User: Which surface of the target, pyruvate synthase from Vulcanisaeta, does this nanobody cover?

The target sequence is: MSEVREIIFYGKSGDGVHAVADQLVQRLIKQGFYVISYPEYDPERRETLAKIHVRVSREPIHVRGPVMNPEIAVFFDVRLLRDNQEALGARKIIVNSPSRELVTKYVGNVNGEIISINLNELRRTGADYTTQVVNLIIDTLLNGYTR

The starting nanobody is: QVQLVESGGGLVQAGDSLRLSCAASGRTSSLYGSGWFRQALGKEREFVAVINLIFGLTYYTDSVKGRFTISRDNAKNTVYLQMNSLKPEDTAVYYCARSRRSLLVELRSESGMDYWGQGTQVTVSS

This is the structural model for those sequences.
């Protein structure tokens, strides 16, 4: 049985979530992984929520449908934590937030690790934030993987 | 354009602790990765600990896990290696390094690093 790693990205239209997800997928494919990625469409025309489901494996992926219990959840807006409770079970929750204290107001106690990032601060340093966020996700996903 | 200065090495007894410091100066704003490597007499240089300076993610070679801790102080542009429970086999010249890369798997090799310090000797006697 292949190990399938499951990620959900949560963001809003125009906040960069699609660019990060697209680069992640491209980088993983280049490294020899099988990747399935699909956006979840909002049935309401006025909703701006972007929710992107990603599966990655060393072997072909036969699982279909939305990710229900992500291992890694990535939030481009901390306020989205309130309405996306499947993410609270994730082993790693990466959250764009001005501070870790703000994150704890939205989630309380969770079993997983919270990684708080401040994208405005990252942009101020001159870094290509899309690449740096993708690198964070890759390190989070593959850190400690020896083979 | 980039200078790395290690400090904190010395001669200690087995079981002791040491803290190495690596102060960086010059144009470092695009250097997103750092780490410590070591070279024992007659051996090739090996990675010890690496860190992503943007997000603080770390990775350690197996022989130092649980004993060594890499950390950073971005305000001081300094990276540290806290070495606890030192053993004679930890004896080596320790080098700090900086990289434009931030992906931990790339930082584990010498080829992933762009700038090197001069090294500081750590000697652990029995």
């Amino acid at each position: 049985m292949s190990e399938v790693r499951e990620i959900i990205f949560y963001g809003k239209s125009g906040d960069g979530v699609h660019a990060v997800a697209d680069q992640l997928v491209q980088r993983l494919i280049k490294q020899g992984f099988y990747v399935i990625s699909y956006p979840e469409y909002d049935p309401e025309r006025r909703e701006t929520l972007a929710k992107i489901h990603v599966r990655v494996s060393r072997e072909p992926i036969h699982v279909r449908g939305p990710v229900m219990n992500p291992e890694i959840a990535v939030f481009f807006d901390v306020r989205l934590l309130r309405d996306n409770q499947e993410a609270l079970g994730a082993r790693k929750i990466i959250v764009n937030s001005p501070s870790r204290e703000l994150v704890t107001k939205y989630v309380g106690n969770v079993n997983g690790e919270i990684i708080s990032i401040n994208l405005n601060e990252l942009r101020r340093t001159g870094a290509d934030y899309t690449t740096q966020v993708v690198n964070l996700i890759i390190d989070t996903l593959l850190n400690g993987y020896t083979r | 354009q980039v200078q790395l200065v290690e400090s904190g090495g010395g001669l200690v007894q087995a079981g002791d602790s040491l803290r190495l410091s690596c102060a960086a100066s010059g144009r470092t704003s695009s250097l997103y990765g750092s780490g410590w490597f070591r070279q024992a007499l007659g051996k090739e240089r090996e990675f010890v600990a690496v860190i992503n300076l943007i997000f603080g993610l770390t990775y350690y070679t197996d022989s130092v896990k649980g004993r060594f801790t890499i950390s950073r102080d971005n305000a001081k542009n300094t990276v540290y290696l806290q070495m606890n429970s030192l053993k004679p086999e930890d004896t080596a010249v320790y080098y700090c390094a900086r990289s434009r890369r931030s992906l931990l798997v790339e930082l584990r090799s010498e080829s992933g690093m762009d700038y090197w310090g001069q090294g500081t000797q750590v000697t652990v006697s029995s």

Reply: It covers a mostly helical patch centred on Q132 to D139, with L122, A127 and the strand residue I117 nearby. The binder's CDR2 lays I54, F55 and L57 over the greasier part, around the target's I117, L122 and L136. CDR3 meets the more polar part through S102, L103 and L104, while Y32 in CDR1 rests on the target's A127. Numbering runs sequentially along each chain, with no antibody scheme. Every structure and outcome here is computed, and none is measured.

User: With that design as the incumbent, what does Y32F+L103F do?

Reply: The variant ranks worse. In the incumbent, Y32 meets the target's A127, and L103 lies against its N135, I138 and D139. The variant has no reliable pose, so its contacts are unknown. Either the lost hydroxyl at 32 or the bulkier ring at 103 could be responsible.

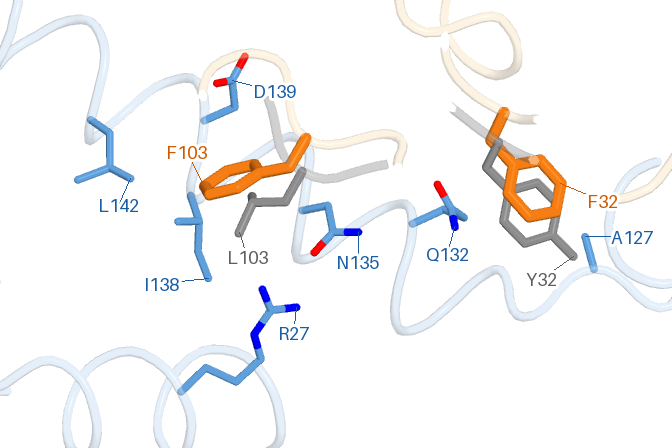
Y32F+L103F is shown near the target's A127, N135, I138 and D139, with old side chains gray, new ones orange and target residues blue. The close-ups each come from a single predicted structure, whose polar contacts are dashed; a bond that most other predictions lack is treated as absent in the text.

User: What about I54S+L57I?

Reply: The predicted effect is negative, and the binder's position becomes uncertain. I54 normally touches the target's L122 and Q132, and L57 touches its L136. Serine probably gives up useful nonpolar surface, though isoleucine's earlier branch point at 57 may also matter.

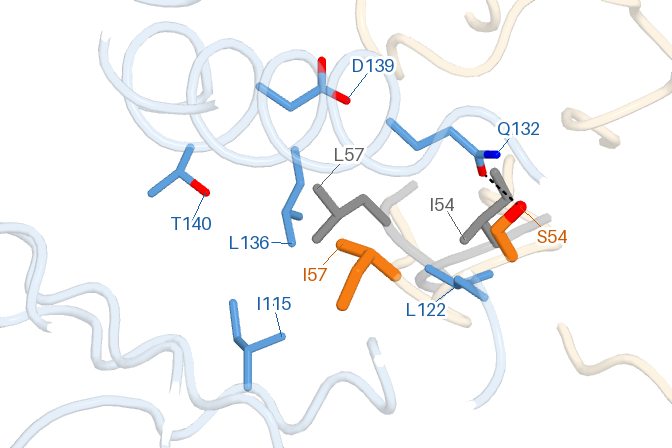
I54S+L57I appears beside the target's L122, Q132 and L136.

User: How does I54D+L104F fare?

Reply: It ranks worse, with no dependable placement. Aspartate brings a charge to a position facing the target's L122, which is plausibly costly. Phenylalanine replaces a leucine that leans on the target's D139 and hydrogen-bonds to it through the backbone, so there are two suspects.

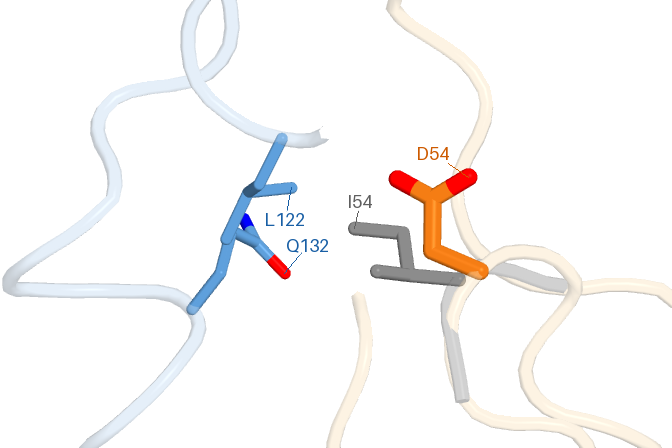
I54D is laid onto the earlier design's pose, near the target's L122 and Q132.

User: And Y32R+L104I?

Reply: The modelled interaction gets weaker, and no clear arrangement emerges. Arginine puts a long, charged chain where tyrosine meets the target's small A127. Isoleucine keeps position 104 greasy, but branching next to the backbone might disturb its hydrogen bond to the target's D139.

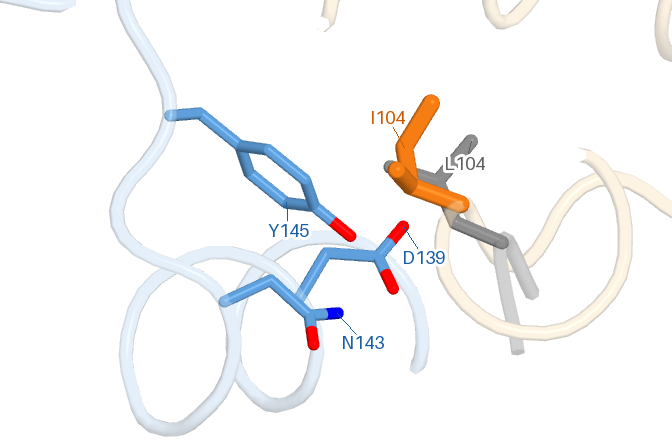
L104I is drawn with the target's D139, N143 and Y145.

User: What happens with Y32S+S102Y?

Reply: This variant ranks worse and cannot be placed with confidence. The incumbent's S102 hydrogen-bonds to the target's Q132 and N135, and tyrosine may be too long to do the same. Serine at 32 also removes the ring that reaches the target's A127.

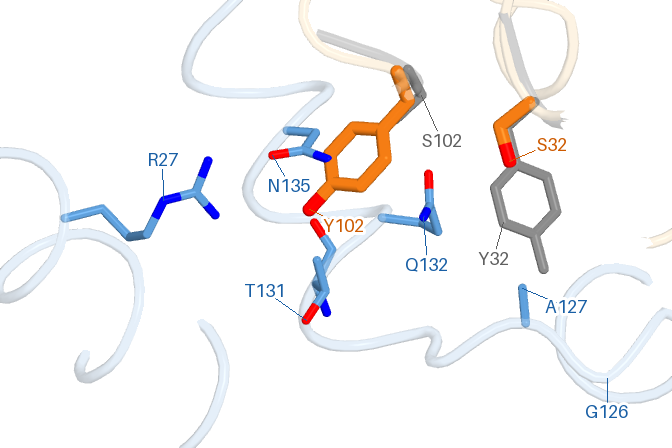
S102Y+Y32S is overlaid on the earlier design's pose, by the target's A127, Q132 and N135.

User: How about Y32N+I54L+Y59F?

Reply: The predicted effect is negative. Besides altering the contacts of Y32 with the target's A127 and of I54 with its L122 and Q132, this removes the hydroxyl from Y59, a CDR2 residue that only grazes the target's N143. Without a trustworthy pose, the cause stays open.

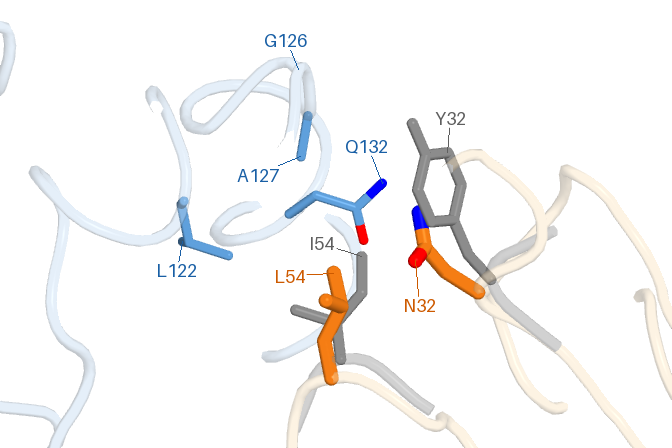
I54L and Y32N are shown near the target's L122, A127 and Q132.

User: What does Y59F+S102F give?

Reply: It gives a weaker modelled interaction, with the pose unresolved. A phenylalanine side chain cannot make the hydrogen bonds that S102 offers the target's Q132 and N135. That is a reasonable explanation, but Y59F, near the target's N143, comes with it.

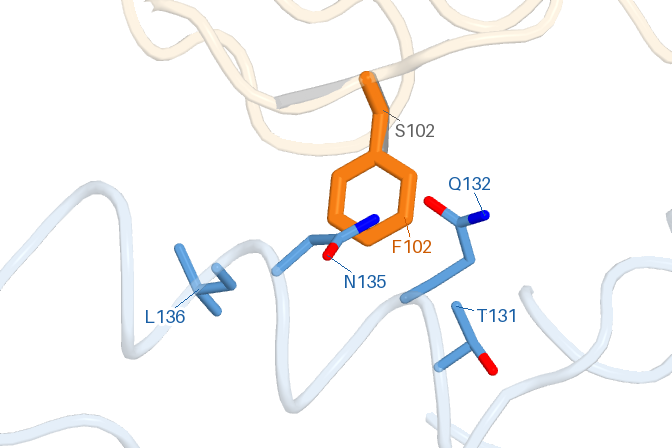
S102F is laid onto the earlier design's pose, beside the target's Q132 and N135.

User: Where does I54F+L57F+S102K land?

Reply: It ranks worse, and the prediction settles on no firm pose. Rings replace the aliphatic side chains facing the target's L122 and L136, while a long lysine replaces the serine by its Q132 and N135. All three are larger, so crowding is possible.

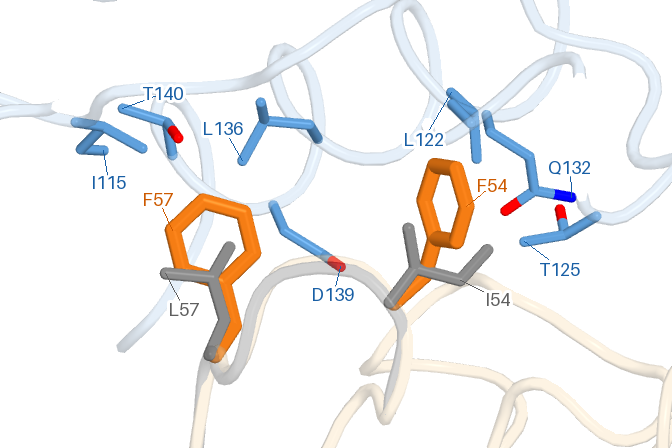
L57F and I54F are overlaid on the earlier design's pose, near the target's L122, Q132 and L136.

User: And Y59S+S102T+L104N?

Reply: The predicted effect is negative, again without a credible placement. Threonine keeps a hydroxyl for the target's Q132 and N135 but adds a methyl group. Meanwhile, position 59 loses its ring near the target's N143, and 104 loses its leucine against D139. Their effects cannot be separated.

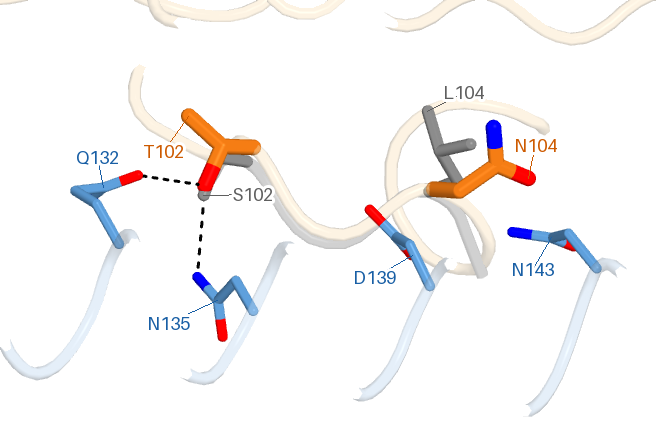
S102T and L104N appear with the target's Q132, N135, D139 and N143.

User: What comes of Y32L+L57N+S102D?

Reply: The variant ranks far better and becomes the incumbent, carrying all three substitutions forward. L32 only brushes the target's Q132, in place of tyrosine's contact with A127. N57 still meets the target's L136. D102 presses against the target's N135 and hydrogen-bonds to it, giving up serine's bond to Q132.

Elsewhere, the binder's Y59 settles against the target's N143, and I54 loses contact with L122. A short carboxylate is a natural partner for an asparagine amide, but these contacts do not readily explain so large a gain, and no single substitution can take the credit.

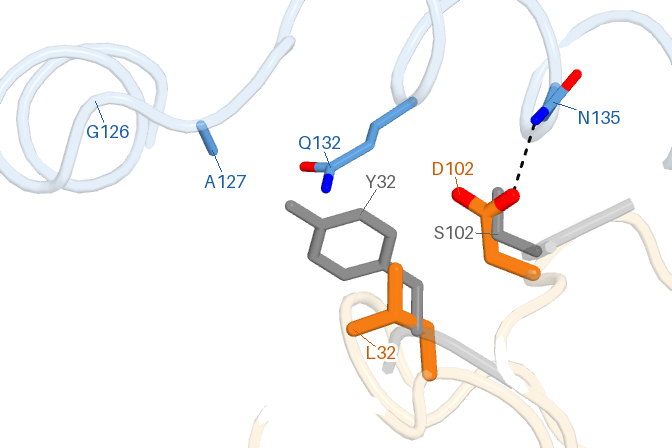
S102D and Y32L are drawn with the target's A127, Q132 and N135.

User: From this incumbent, what does Y59Q+S109R do?

Reply: The modelled interaction gets far weaker, and the pose becomes uncertain. Y59 now lies against the target's N143 and hydrogen-bonds to its backbone, while S109 in CDR3 has no consistent target contact. Losing the ring at 59 is the more direct explanation, although arginine could disturb CDR3.

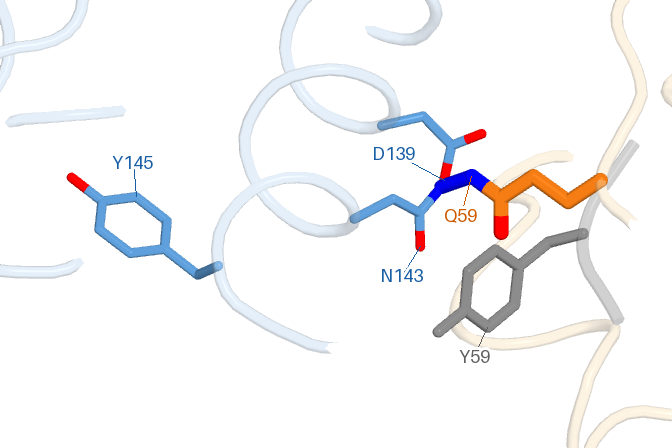
Y59Q is shown beside the target's D139, N143 and Y145.

User: What about F55L+N57E?

Reply: It ranks far worse, with no reliable pose. F55 spans the target's I117, L122, Q132 and L136, a largely nonpolar patch that leucine may fill less well. Glutamate also brings a negative charge to where N57 meets the target's L136.

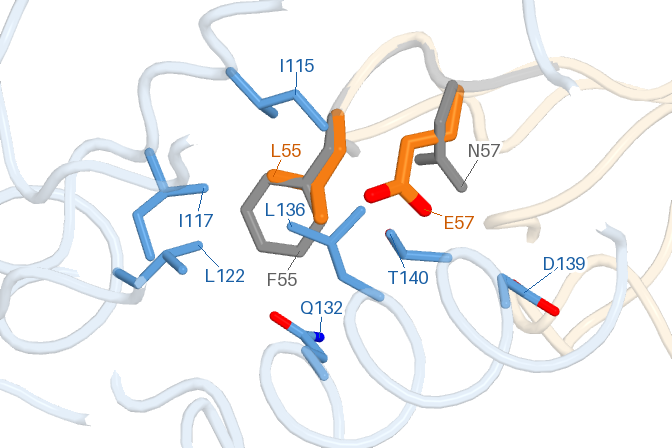
F55L+N57E is laid onto the earlier design's pose, near the target's I117, L122, Q132 and L136.

User: How does Y59W+D102S do?

Reply: The predicted effect is positive, so this variant becomes the incumbent. W59 rests against the target's L142 as well as N143, and hydrogen-bonds to N143. S102 regains the bond to the target's Q132 and keeps one to N135.

The binder's T58 also gains a backbone hydrogen bond to N143, and its V105 reaches L142, while its R108 loses a bond to N143. Tryptophan's broad ring and NH group plausibly suit neighbouring nonpolar and polar residues, though the return to serine may contribute.

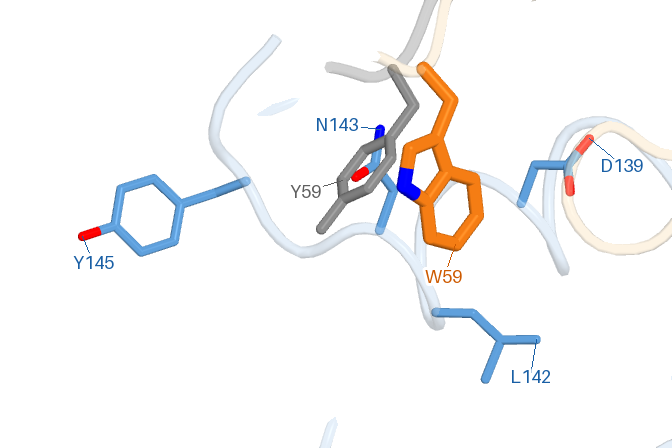
Y59W appears with the target's D139, L142, N143 and Y145.

User: And F55Y+L104F?

Reply: This one ranks far worse and has no convincing placement. The incumbent's F55 sits among the target's I117, Q132, V133 and L136, where an added hydroxyl might lack a partner. L104F again changes the residue against the target's D139, so either could be at fault.

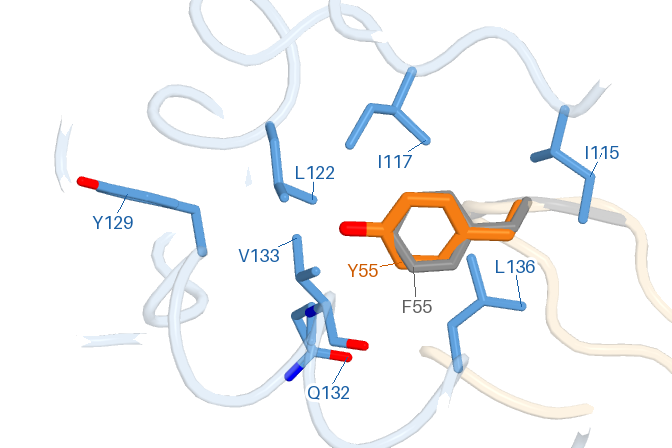
F55Y is overlaid on the earlier design's pose, among the target's I117, Q132, V133 and L136.

User: What does I54P+F55Y bring?

Reply: It brings a far weaker modelled interaction and an unresolved pose. Proline could distort CDR2 where I54 meets the target's L122 and Q132. F55Y now appears in two large losses, which suggests that the greasy patch disfavors a hydroxyl but does not prove it.

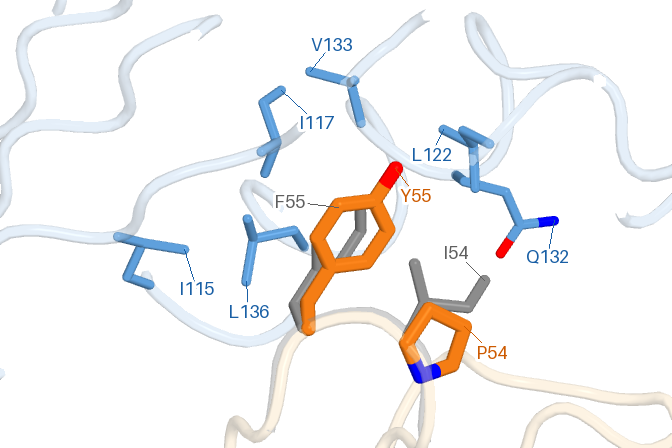
F55Y+I54P is laid onto the earlier design's pose, by the target's I117, L122, Q132 and L136.

User: How about T58K+L104Y?

Reply: The predicted effect is strongly negative, and the binder cannot be located reliably. T58 and L104 use their backbones to hydrogen-bond to the target's N143 and D139, respectively. The new residues could in principle keep those bonds, so their bulk, or lysine's charge, may be the problem.

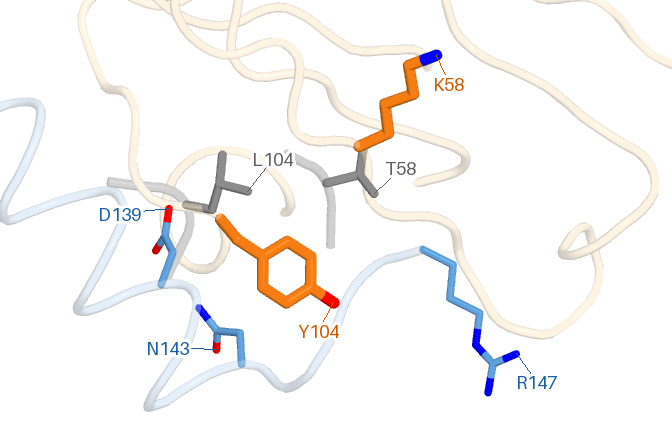
L104Y+T58K is drawn near the target's D139, N143 and R147.

User: What happens with S102D+V105L?

Reply: The variant ranks better and takes over as the incumbent. D102 again trades the bond to the target's Q132 for close contact with N135, to which it still hydrogen-bonds. Like valine, L105 touches the target's L142 and makes a backbone hydrogen bond to D139.

The longer leucine may fit L142 more snugly, but its partners are unchanged. Position 102 has now changed in both directions within improved variants, so aspartate's own contribution remains unclear.

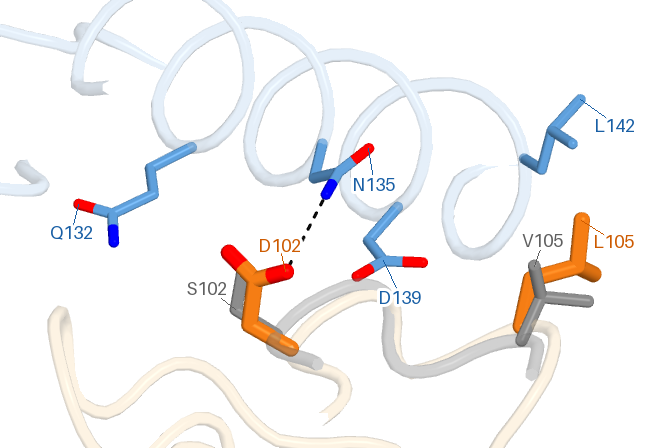
S102D+V105L is shown with the target's Q132, N135, D139 and L142.

User: And I54T+W59T?

Reply: It ranks worse, so the incumbent stays. T54 hydrogen-bonds to the target's Q132, which isoleucine simply touches, and the binder's L103 gains contact with D139. However, T59 retains only a contact with the target's N143, losing tryptophan's hydrogen bond and its reach to L142. The backbone bond from T58 to N143 also disappears. Those losses seem to outweigh the gains.

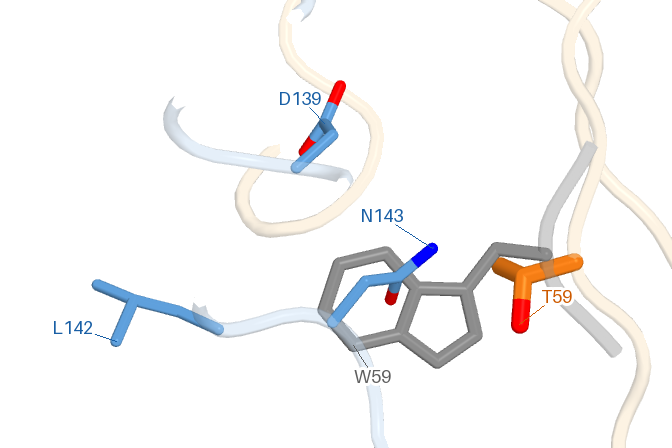
W59T appears beside the target's D139, L142 and N143.

User: Which design is best overall?

Reply: The best carries Y32L+L57N+Y59W+S102D+V105L. It ranks far better than the start, and its predicted interface is confident.

Its sequence is: QVQLVESGGGLVQAGDSLRLSCAASGRTSSLLGSGWFRQALGKEREFVAVINLIFGNTWYTDSVKGRFTISRDNAKNTVYLQMNSLKPEDTAVYYCARSRRDLLLELRSESGMDYWGQGTQVTVSS

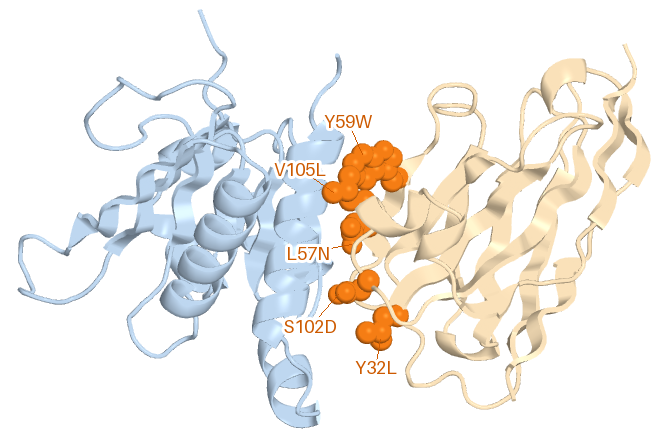
The whole final complex shows the target in pale blue and the binder in pale orange, with side chains that differ from the start as orange spheres.

User: What does this target want from a binder?

Reply: The predictions favor an interface carried by CDR2 and CDR3. In CDR2, they favor phenylalanine at 55 over the target's I117, L122, Q132, V133 and L136, flanked by isoleucine at 54 against Q132 and asparagine at 57 against L136. A large aromatic that can donate a hydrogen bond suits 59, where tryptophan covers the target's L142 and N143 while the backbone of T58 also bonds to N143.

In CDR3, they favor a small polar residue at 102, aspartate or serine, facing the target's N135. Leucines at 103 to 105 follow the helix past N135, I138, D139 and L142, with the backbones of 104 and 105 bonding to D139. In CDR1, leucine at 32 is retained but makes no steady contact.

The predictions argue against replacing I54, F55 or L104, removing the ring at 59, or putting an aromatic or lysine at 102. Since substitutions always come in groups here, these preferences are inferences, and real binding remains unknown.